# Mutating a nanobody against an NlpE-like protein

Target, an NlpE-like protein from Pontibacter: MKNLLYTTILILMSTLAFSGCQNNADSNEETAEATLIWSGEYMVDGCGFEVEIDGKRFKPENENEIDAAFKVEGELPVIITYEKLGRQLDIRCGLSTQSRAMDAIRIITVKKRT

Starting nanobody, numbered sequentially along its chain: QVQLVESGGGLVQAGDSLTLSCAASGRIDSNYVMGWFRQHPGKEREFVASIYVANGSTYYADSVKGRFTISRDDVKNMVYLQMNSLKPEDTAVYYCAAISLDLVYLGGSKWDYWGQGTQVTVSS

Backbone model:
């Protein structure tokens, strides 16, 4: 049992080391299960698109590139490929002056989960 | 494979109404969004309206909100665009289109299936 546990830890550490050796700007891409949320158009008191990943809400900087086909009521389960941008966006709903600062992402691809 | 055929285009006067129809053949399941685009002379296609097959949710371009209505007949596999209070600015070739939400390309409207288009001309 101890040898199997050590072998499992070694394999896990080996994969982390390989992942950590890649120094490419494109390696900032992550793929995750997420929820895509359409809250309506800003001009009619909506909040546009938001993405929830692991219980955290993100604001897509490129939400205007998301196809209108995704502008559907409710929460849409998706798989996304995205980049974390390391900054916040404060895009207010409708005519609201209330701050909505959220961590920003850039969406690369999106598809509905089944 | 999905095929889409539009009908109902024509010449009308400003203020008139017109209904476009789109007959779909092949399998349209609940993952599909069906919709209408239009292309003005010398311009790119622009989105007009869409309907989500799963729950009937609709979405409209700002330029047509309150004047146009998209609807679907699931039994006949038909999609309709009711166009009211038509303006000369609505003159375009109108295209029926369909896309599966399983794959969506970001960076442009690249839906999977397209009809050949129907001309709508609104005279002033």
């Amino acid at each position: 049992m101890k040898n199997l546990l050590y072998t499992t830890i070694l394999i896990l550490m080996s994969t982390l080391a390989f992942s950590g050796c890649q120094n490419n700007a494109d390696s900032n891409e992550e793929t995750a299960e997420a929820t895509l949320i359409w809250s309506g158009e800003y001009m009619v008191d909506g909040c546009g698109f938001e993405v929830e990943i692991d219980g955290k809400r993100f604001k897509p900087e490129n939400e205007n590139e998301i196809d209108a086909a995704f502008k559907v009521e409710g929460e849409l389960p998706v798989i996304i490929t995205y980049e974390k941008l390391g900054r916040q966006l404060d895009i207010r709903c409708g005519l609201s002056t209330q701050s909505r600062a959220m961590d920003a992402i850039r969406i690369i691809t999106v598809k509905k989960r089944t | 494979q999905v095929q889409l055929v539009e009908s109902g285009g024509g010449l009308v006067q400003a203020g008139d109404s017109l209904t476009l129809s789109c007959a779909a053949s092949g399998r349209i399941d609940s993952n599909y969004v069906m919709g209408w685009f239009r292309q003005h002379p010398g311009k790119e296609r622009e989105f007009v309206a869409s309907i989500y097959v799963a729950n009937g949710s609709t979405y409209y371009a700002d330029s047509v909100k309150g004047r146009f209505t998209i609807s679907r007949d699931d039994v006949k596999n038909m999609v309709y665009l009711q166009m009211n209070s038509l303006k000369p600015e609505d003159t375009a070739v109108y295209y029926c289109a369909a896309i599966s939400l399983d794959l969506v390309y970001l960076g442009g409207s690249k839906w999977d299936y397209w009809g050949q288009g129907t001309q709508v001309t609104v005279s002033s």

All structures here are computer models, and the binding outcomes are predicted from them, not measured.

## L103V, V104G, L106T

Problem: The binder's L103, V104 and L106 lie in CDR3 and have no defined contacts, since the starting design has no reliable pose. Are L103V, V104G and L106T predicted to be a help, a hindrance or neither?

Solution: A help to predicted binding, so this mutant becomes the working design. V103 grazes target K111, G104 grazes target V110 and K111, and T106 has no lasting contact. Smaller side chains may let the loop settle, though no single mutation can be credited.

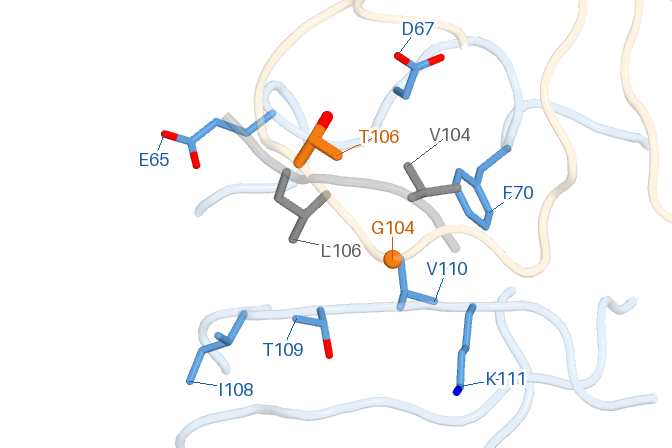
L106T and V104G near target T109, V110 and K111, with old side chains gray, new ones orange and target residues blue. In every panel, a dashed line is a polar contact in that particular model; some don't hold up in repeat predictions, and the text doesn't count them.

## V103L, G104V, S109E

Problem: In CDR3, V103 grazes target K111, G104 target V110 and K111, and S109 target D67. Choose one label for the predicted effect of V103L, G104V and S109E: beneficial, detrimental or neutral.

Solution: Detrimental. L103 brushes target V110 and K111, V104 rests on target T109, and E109 has no stable contact. Binder Y105 gains packing on target D67, but binder Y52 loses target L76. Valine may constrain the loop, or target D67 may repel the glutamate.

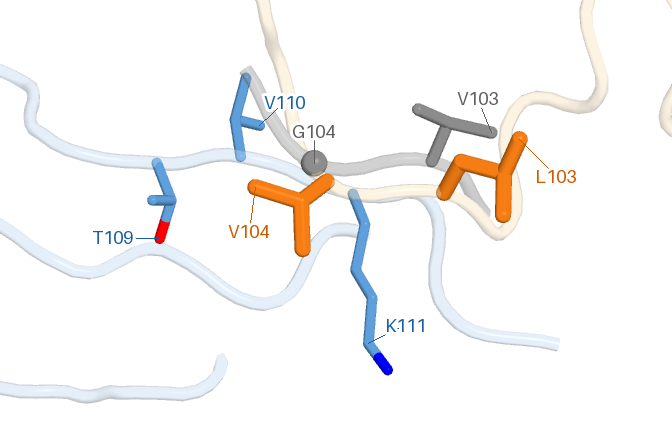
G104V and V103L beside target T109, V110 and K111.

## N55S, V103E, Y105F

Problem: N55 in CDR2 hydrogen-bonds to target E73's backbone, and V103 grazes target K111. Y105 in CDR3 lies against target E65, I66 and V110, hydrogen-bonds to E65's backbone and pairs backbones with V110. True or false: N55S, V103E and Y105F weaken predicted binding.

Solution: False; predicted binding improves, and this becomes the working design. S55 skims target V72, and E103 skims target V110 and K111. F105 keeps the packing and backbone pairing but loses the bond to target E65. Phenylalanine may suit this position of the loop, and glutamate the nearby lysine.

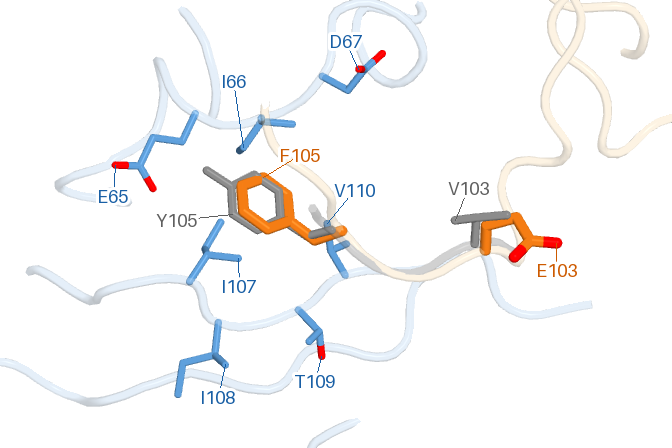
Y105F and V103E near target E65, I66 and V110.

## S55D, F105L, T106I

Problem: S55 skims target V72, F105 lies against target E65, I66 and V110, and T106 has no lasting contact. What would you expect S55D, F105L and T106I to do to binding strength, if anything?

Solution: Probably weaken it greatly. No reliable pose remains, so the working design stands. Leucine may be a poor substitute for the flat ring at 105, though the other mutations could contribute.

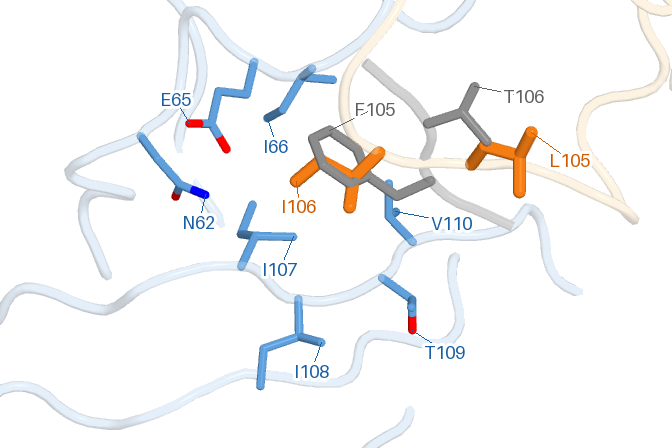
F105L and T106I near target E65, I66, I108 and V110.

## N31W, Y52W, G107N

Problem: N31 in CDR1 hydrogen-bonds to target K112, Y52 in CDR2 rests on target V72 and L76, and G107 in CDR3 brushes target E65. What is your verdict on N31W, Y52W and G107N: a predicted help, hindrance or neither?

Solution: A large hindrance to predicted binding. The mutant cannot be placed with confidence. The tryptophans may be too bulky for these sites, but the cause is not isolated.

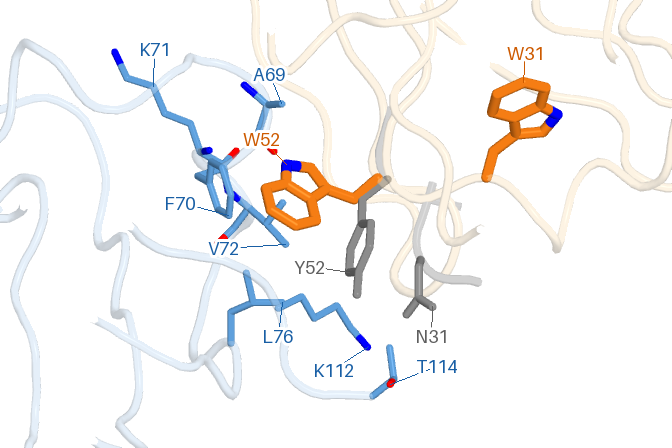
Y52W and N31W overlaid on the earlier pose, near target V72, L76 and K112.

## S50G, S57F, F105L

Problem: In CDR2, S50 grazes target A68, while S57 touches target V72 and hydrogen-bonds to target E73's backbone. F105 covers target E65, I66 and V110. Label S50G, S57F and F105L as predicted to be beneficial, detrimental or neutral.

Solution: Strongly detrimental, with no dependable pose. S57F removes a hydroxyl and adds bulk, which may disrupt the CDR2 contact. F105L again appears in a losing mutant, though never alone.

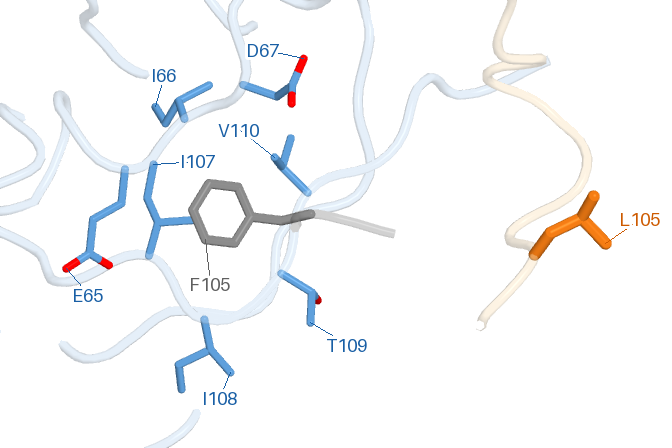
F105L overlaid on the earlier pose, near target E65, I66 and V110.

## L101F, E103D, W111Y

Problem: In CDR3, L101 nestles among target A69, F70, L76 and K112, pairing backbones with K112. E103 skims target V110 and K111, and W111 hydrogen-bonds to target D67 and rests on target A69. True or false: L101F, E103D and W111Y lower predicted affinity.

Solution: True; predicted affinity falls sharply, and the pose becomes uncertain. Phenylalanine may fit leucine's largely nonpolar site poorly, and tyrosine may not reproduce the indole's hydrogen bond.

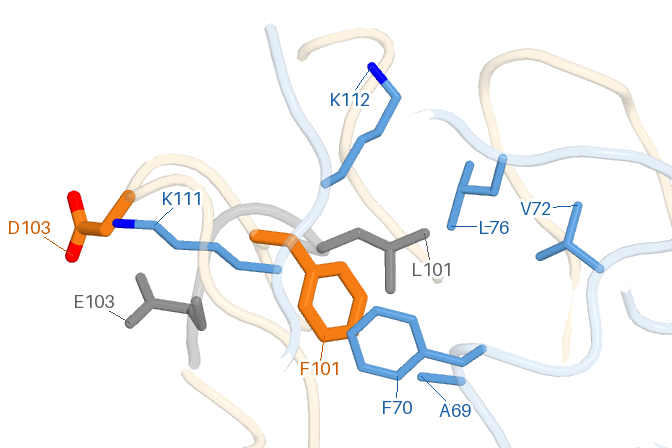
L101F and E103D overlaid on the earlier pose, near target F70, L76, K111 and K112.

## F105Y

Problem: F105 sits against target E65, I66 and V110 and pairs backbones with V110. Kindly say what you would expect F105Y to do to binding strength.

Solution: Probably weaken it greatly. Y105 keeps those contacts, hydrogen-bonds to target E65's backbone and also reaches target D67 and F70, while binder S57 loses its packing on target V72. The contacts do not readily explain so large a drop. The working design keeps F105.

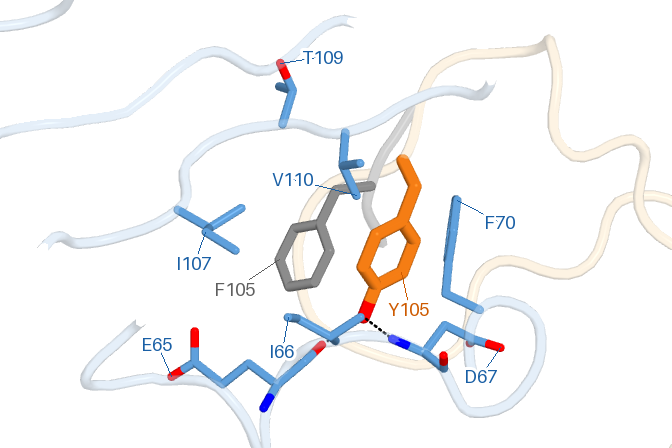
F105Y among target E65, I66, D67, F70 and V110.

## S57R, D102E, T106R

Problem: S57 touches target V72 and hydrogen-bonds to target E73's backbone. In CDR3, D102 rests on target T114 and T106 has no stable partner. Are S57R, D102E and T106R a predicted help, hindrance or neither?

Solution: A major hindrance in the prediction, leaving no trustworthy pose. Every mutation lengthens a side chain, so crowding is plausible, perhaps where the small S57 approaches the target backbone.

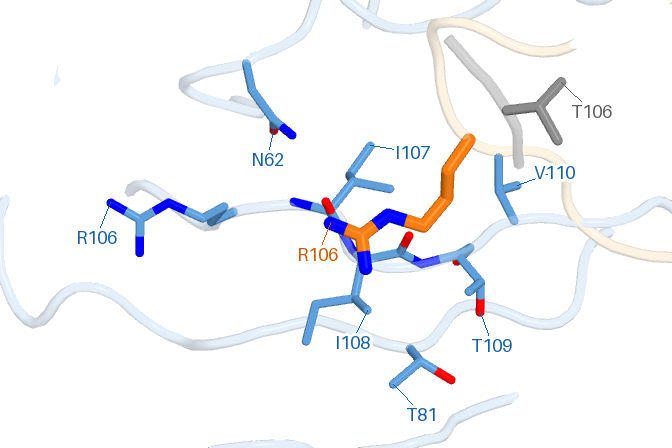
T106R overlaid on the earlier pose, near target R106, I108 and T109.

## Y52D, S55R, D102I

Problem: Y52 covers target V72 and L76, S55 skims target V72, and D102 rests on target T114. Pick a label for the predicted effect of Y52D, S55R and D102I: beneficial, detrimental or neutral.

Solution: Strongly detrimental. D52 touches only target V72, R55 lies on V72 and hydrogen-bonds to target E75's backbone, and I102 meets target K112. Binder S57 loses its hold on target V72 and E73. The arginine's new contacts apparently cannot offset these losses, and aspartate probably suits the nonpolar patch poorly.

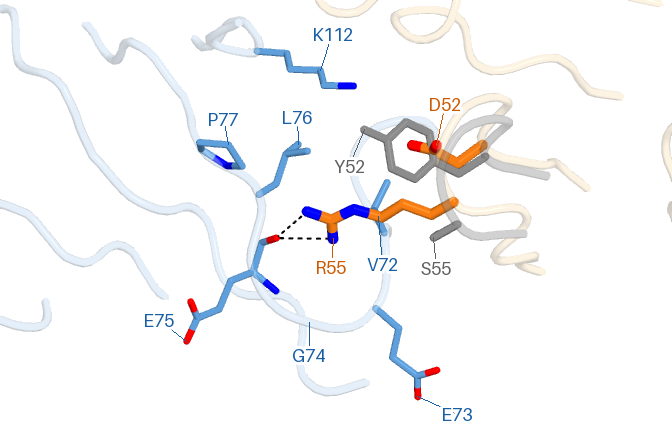
S55R and Y52D near target V72, E73, E75 and L76.

## Y52L, E103R, G107Y

Problem: Y52 covers target V72 and L76, E103 skims target V110 and K111, and G107 brushes target E65. True or false: with Y52L, E103R and G107Y, the binder is predicted to bind less well.

Solution: True, it is predicted to bind far less well and has no convincing pose. Leucine may not match the tyrosine's fit, target K111 may repel arginine, or the ring at 107 may be the wrong shape.

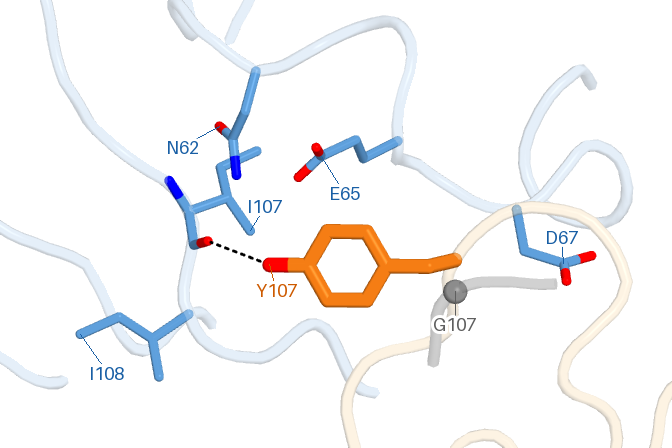
G107Y near target N62, E65, I107 and I108.

## G104Q

Problem: G104 lightly touches target V110 and K111. What effect, if any, would you expect G104Q to have on binding?

Solution: Probably a weakening. Q104 hydrogen-bonds to target T109 and leans on T109 and K111, yet the mutant loses to the working design. These added contacts do not explain the result; glycine's backbone freedom may be worth more.

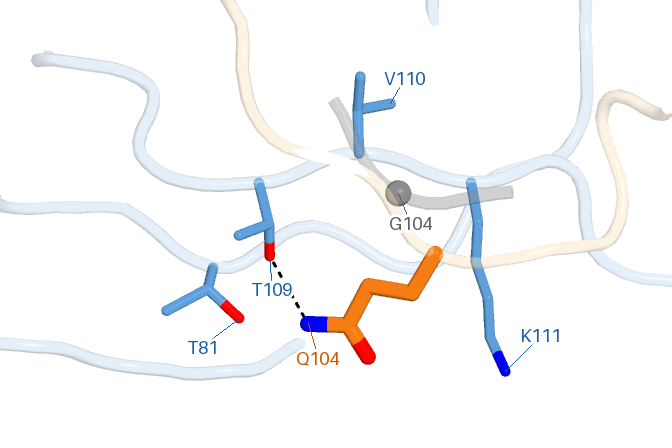
G104Q beside target T109, V110 and K111.

## L101V

Problem: L101 nestles among target A69, F70, L76 and K112 and pairs backbones with K112. Could you give your prediction for L101V: a help, a hindrance or neither?

Solution: A severe hindrance to predicted binding. This mutation alone costs the binder its reliable pose. Valine is shorter and branches closer to the backbone, so it probably cannot fill the site as leucine does.

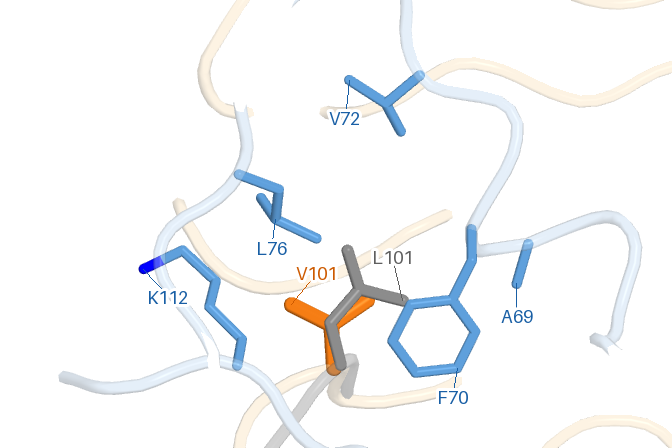
L101V overlaid on the earlier pose, near target A69, F70, L76 and K112.

## N31D, Y52S, G104L

Problem: N31 hydrogen-bonds to target K112, Y52 covers target V72 and L76, and G104 grazes target V110 and K111. Are N31D, Y52S and G104L predicted to be beneficial, detrimental or neutral?

Solution: Strongly detrimental, with no settled pose. Aspartate could in principle pair with the lysine, but serine probably leaves the nonpolar patch uncovered, and leucine takes away glycine's flexibility.

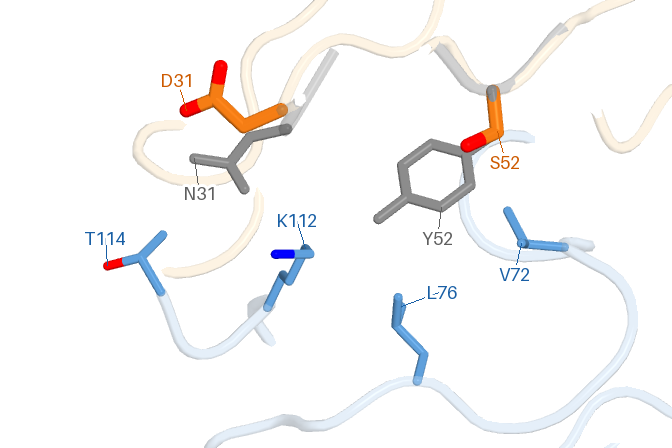
Y52S and N31D overlaid on the earlier pose, near target V72, L76 and K112.

## F105D

Problem: F105 lies against target E65, I66 and V110, pairing backbones with V110. True or false: F105D reduces predicted affinity.

Solution: True; predicted affinity drops steeply, and no dependable pose is found. Aspartate removes the ring and brings negative charge near target E65 and D67, both plausible costs.

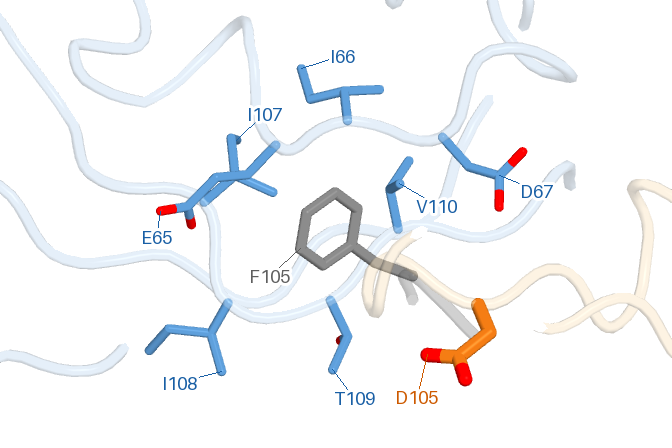
F105D near target E65, I66, D67 and V110.

## S50L, L101F, D102F

Problem: S50 grazes target A68, L101 sits among target A69, F70, L76 and K112, and D102 rests on target T114. What would you expect S50L, L101F and D102F to do to binding?

Solution: Probably weaken it greatly, as the modelled pose is no longer reliable. The added bulk may crowd the interface. Together with L101V, this hints that 101 needs a particular shape, although L101F is never tested alone.

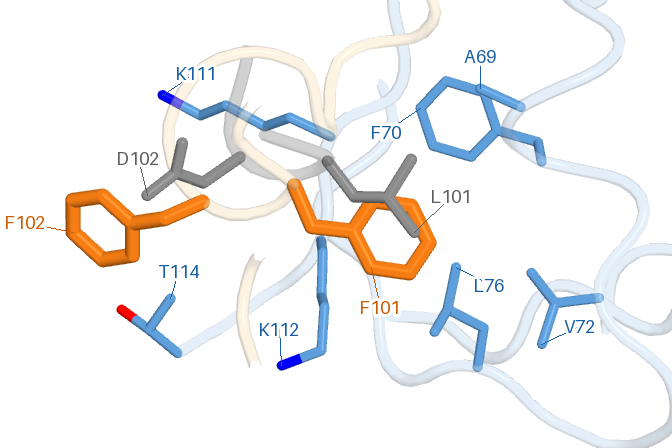
L101F and D102F overlaid on the earlier pose, near target F70, L76, K112 and T114.

## G107I

Problem: Binder G107 only brushes target E65. What is your verdict on G107I: a predicted help, hindrance or neither?

Solution: A large help to predicted binding, making this the working design. Binder I107 packs against target E65, I66, I107 and I108 and pairs backbones with I108. Binder F105 gives up its packing on target E65, I66 and V110, and binder W111 gains packing on target D67. Isoleucine probably takes over this nonpolar patch, with its strand-favoring shape supporting the backbone pairing.

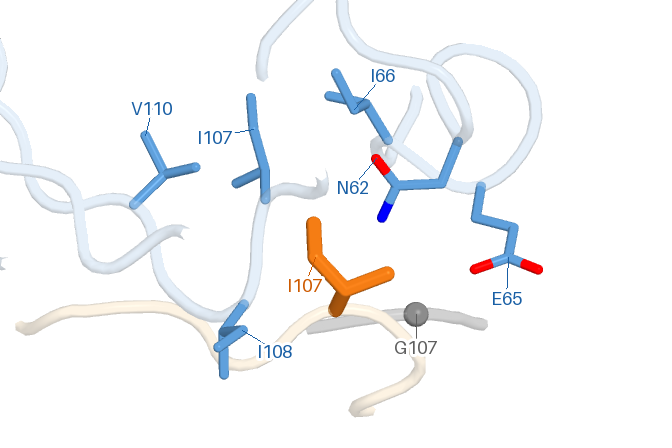
G107I near target E65, I66, I107 and I108, with the old binder overlaid on the new pose.

## N31I, Y59R, T106S

Problem: N31 hydrogen-bonds to target K112, and T106 now skims target I108 and T109. Y59 in CDR2 lies against target E41, A68 and K71, hydrogen-bonding to E41 and K71. Label the predicted effect of N31I, Y59R and T106S: beneficial, detrimental or neutral.

Solution: Strongly detrimental; the mutant has no credible pose. Isoleucine cannot make asparagine's side-chain hydrogen bond, and arginine removes a well-connected ring while bringing positive charge near target K71. Either could contribute.

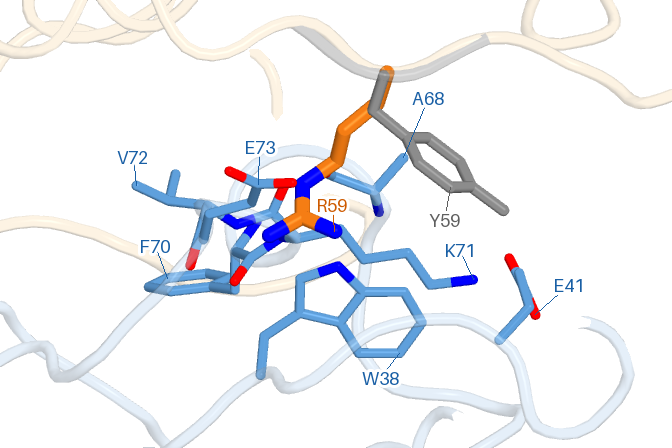
Y59R overlaid on the earlier pose, near target W38, E41, A68 and K71.

## F105Y

Problem: With binder I107 in place, F105 rests on target D67 and F70 and still pairs backbones with target V110. True or false: F105Y weakens predicted binding.

Solution: False; predicted binding improves, and this becomes the working design. Y105 keeps those contacts and adds a hydrogen bond to target D67. The same mutation fares badly alongside G107, so the ring's new position probably gives its hydroxyl a more useful partner.

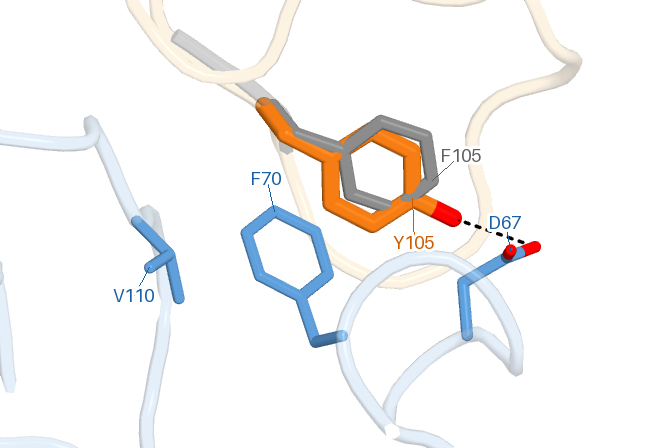
F105Y beside target D67, F70 and V110.

## The final design

The best design overall carries N55S, L103E, V104G, L106T and G107I relative to the start, with Y105 restored. It is predicted to bind far better than the starting nanobody, and its modelled interface is confident.

Final sequence: QVQLVESGGGLVQAGDSLTLSCAASGRIDSNYVMGWFRQHPGKEREFVASIYVASGSTYYADSVKGRFTISRDDVKNMVYLQMNSLKPEDTAVYYCAAISLDEGYTIGSKWDYWGQGTQVTVSS

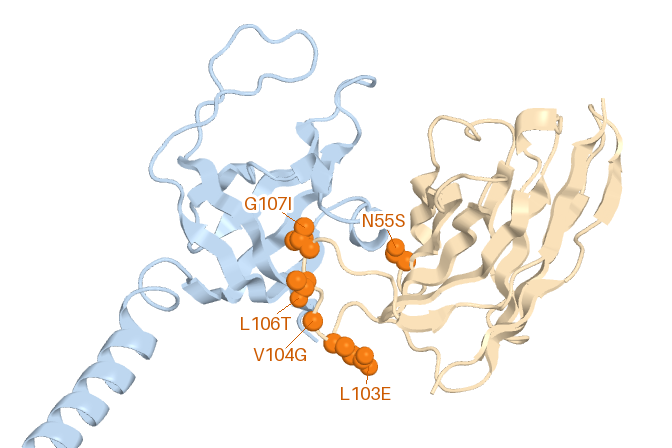
The whole final complex, with the target pale blue, the binder pale orange and side chains that differ from the start as orange spheres.

## What this target wants

The predictions favor a CDR3 that pairs its backbone with the target strand at I108, V110 and K112, through binder positions 107, 105 and 101. They favor isoleucine at 107 against target I66, I107 and I108, leucine at 101 against target F70, and flexible glycine at 104. Position 105 does best with an aromatic ring: phenylalanine alongside binder G107, but tyrosine, bonding to target D67, alongside binder I107.

Around this core, the models favor keeping binder Y52 on target V72 and L76, small polar S57 by target E73, and Y59 bonded to target E41 and K71. Binder N31 bonds to target K112, D102 rests on target K112 and T114, and W111 bonds to target D67. These positions change only in combinations, so their individual importance is less certain.

The predictions argue against shortening L101, putting aspartate at 105, adding a side chain at 104, and assuming that extra contacts alone make a better design.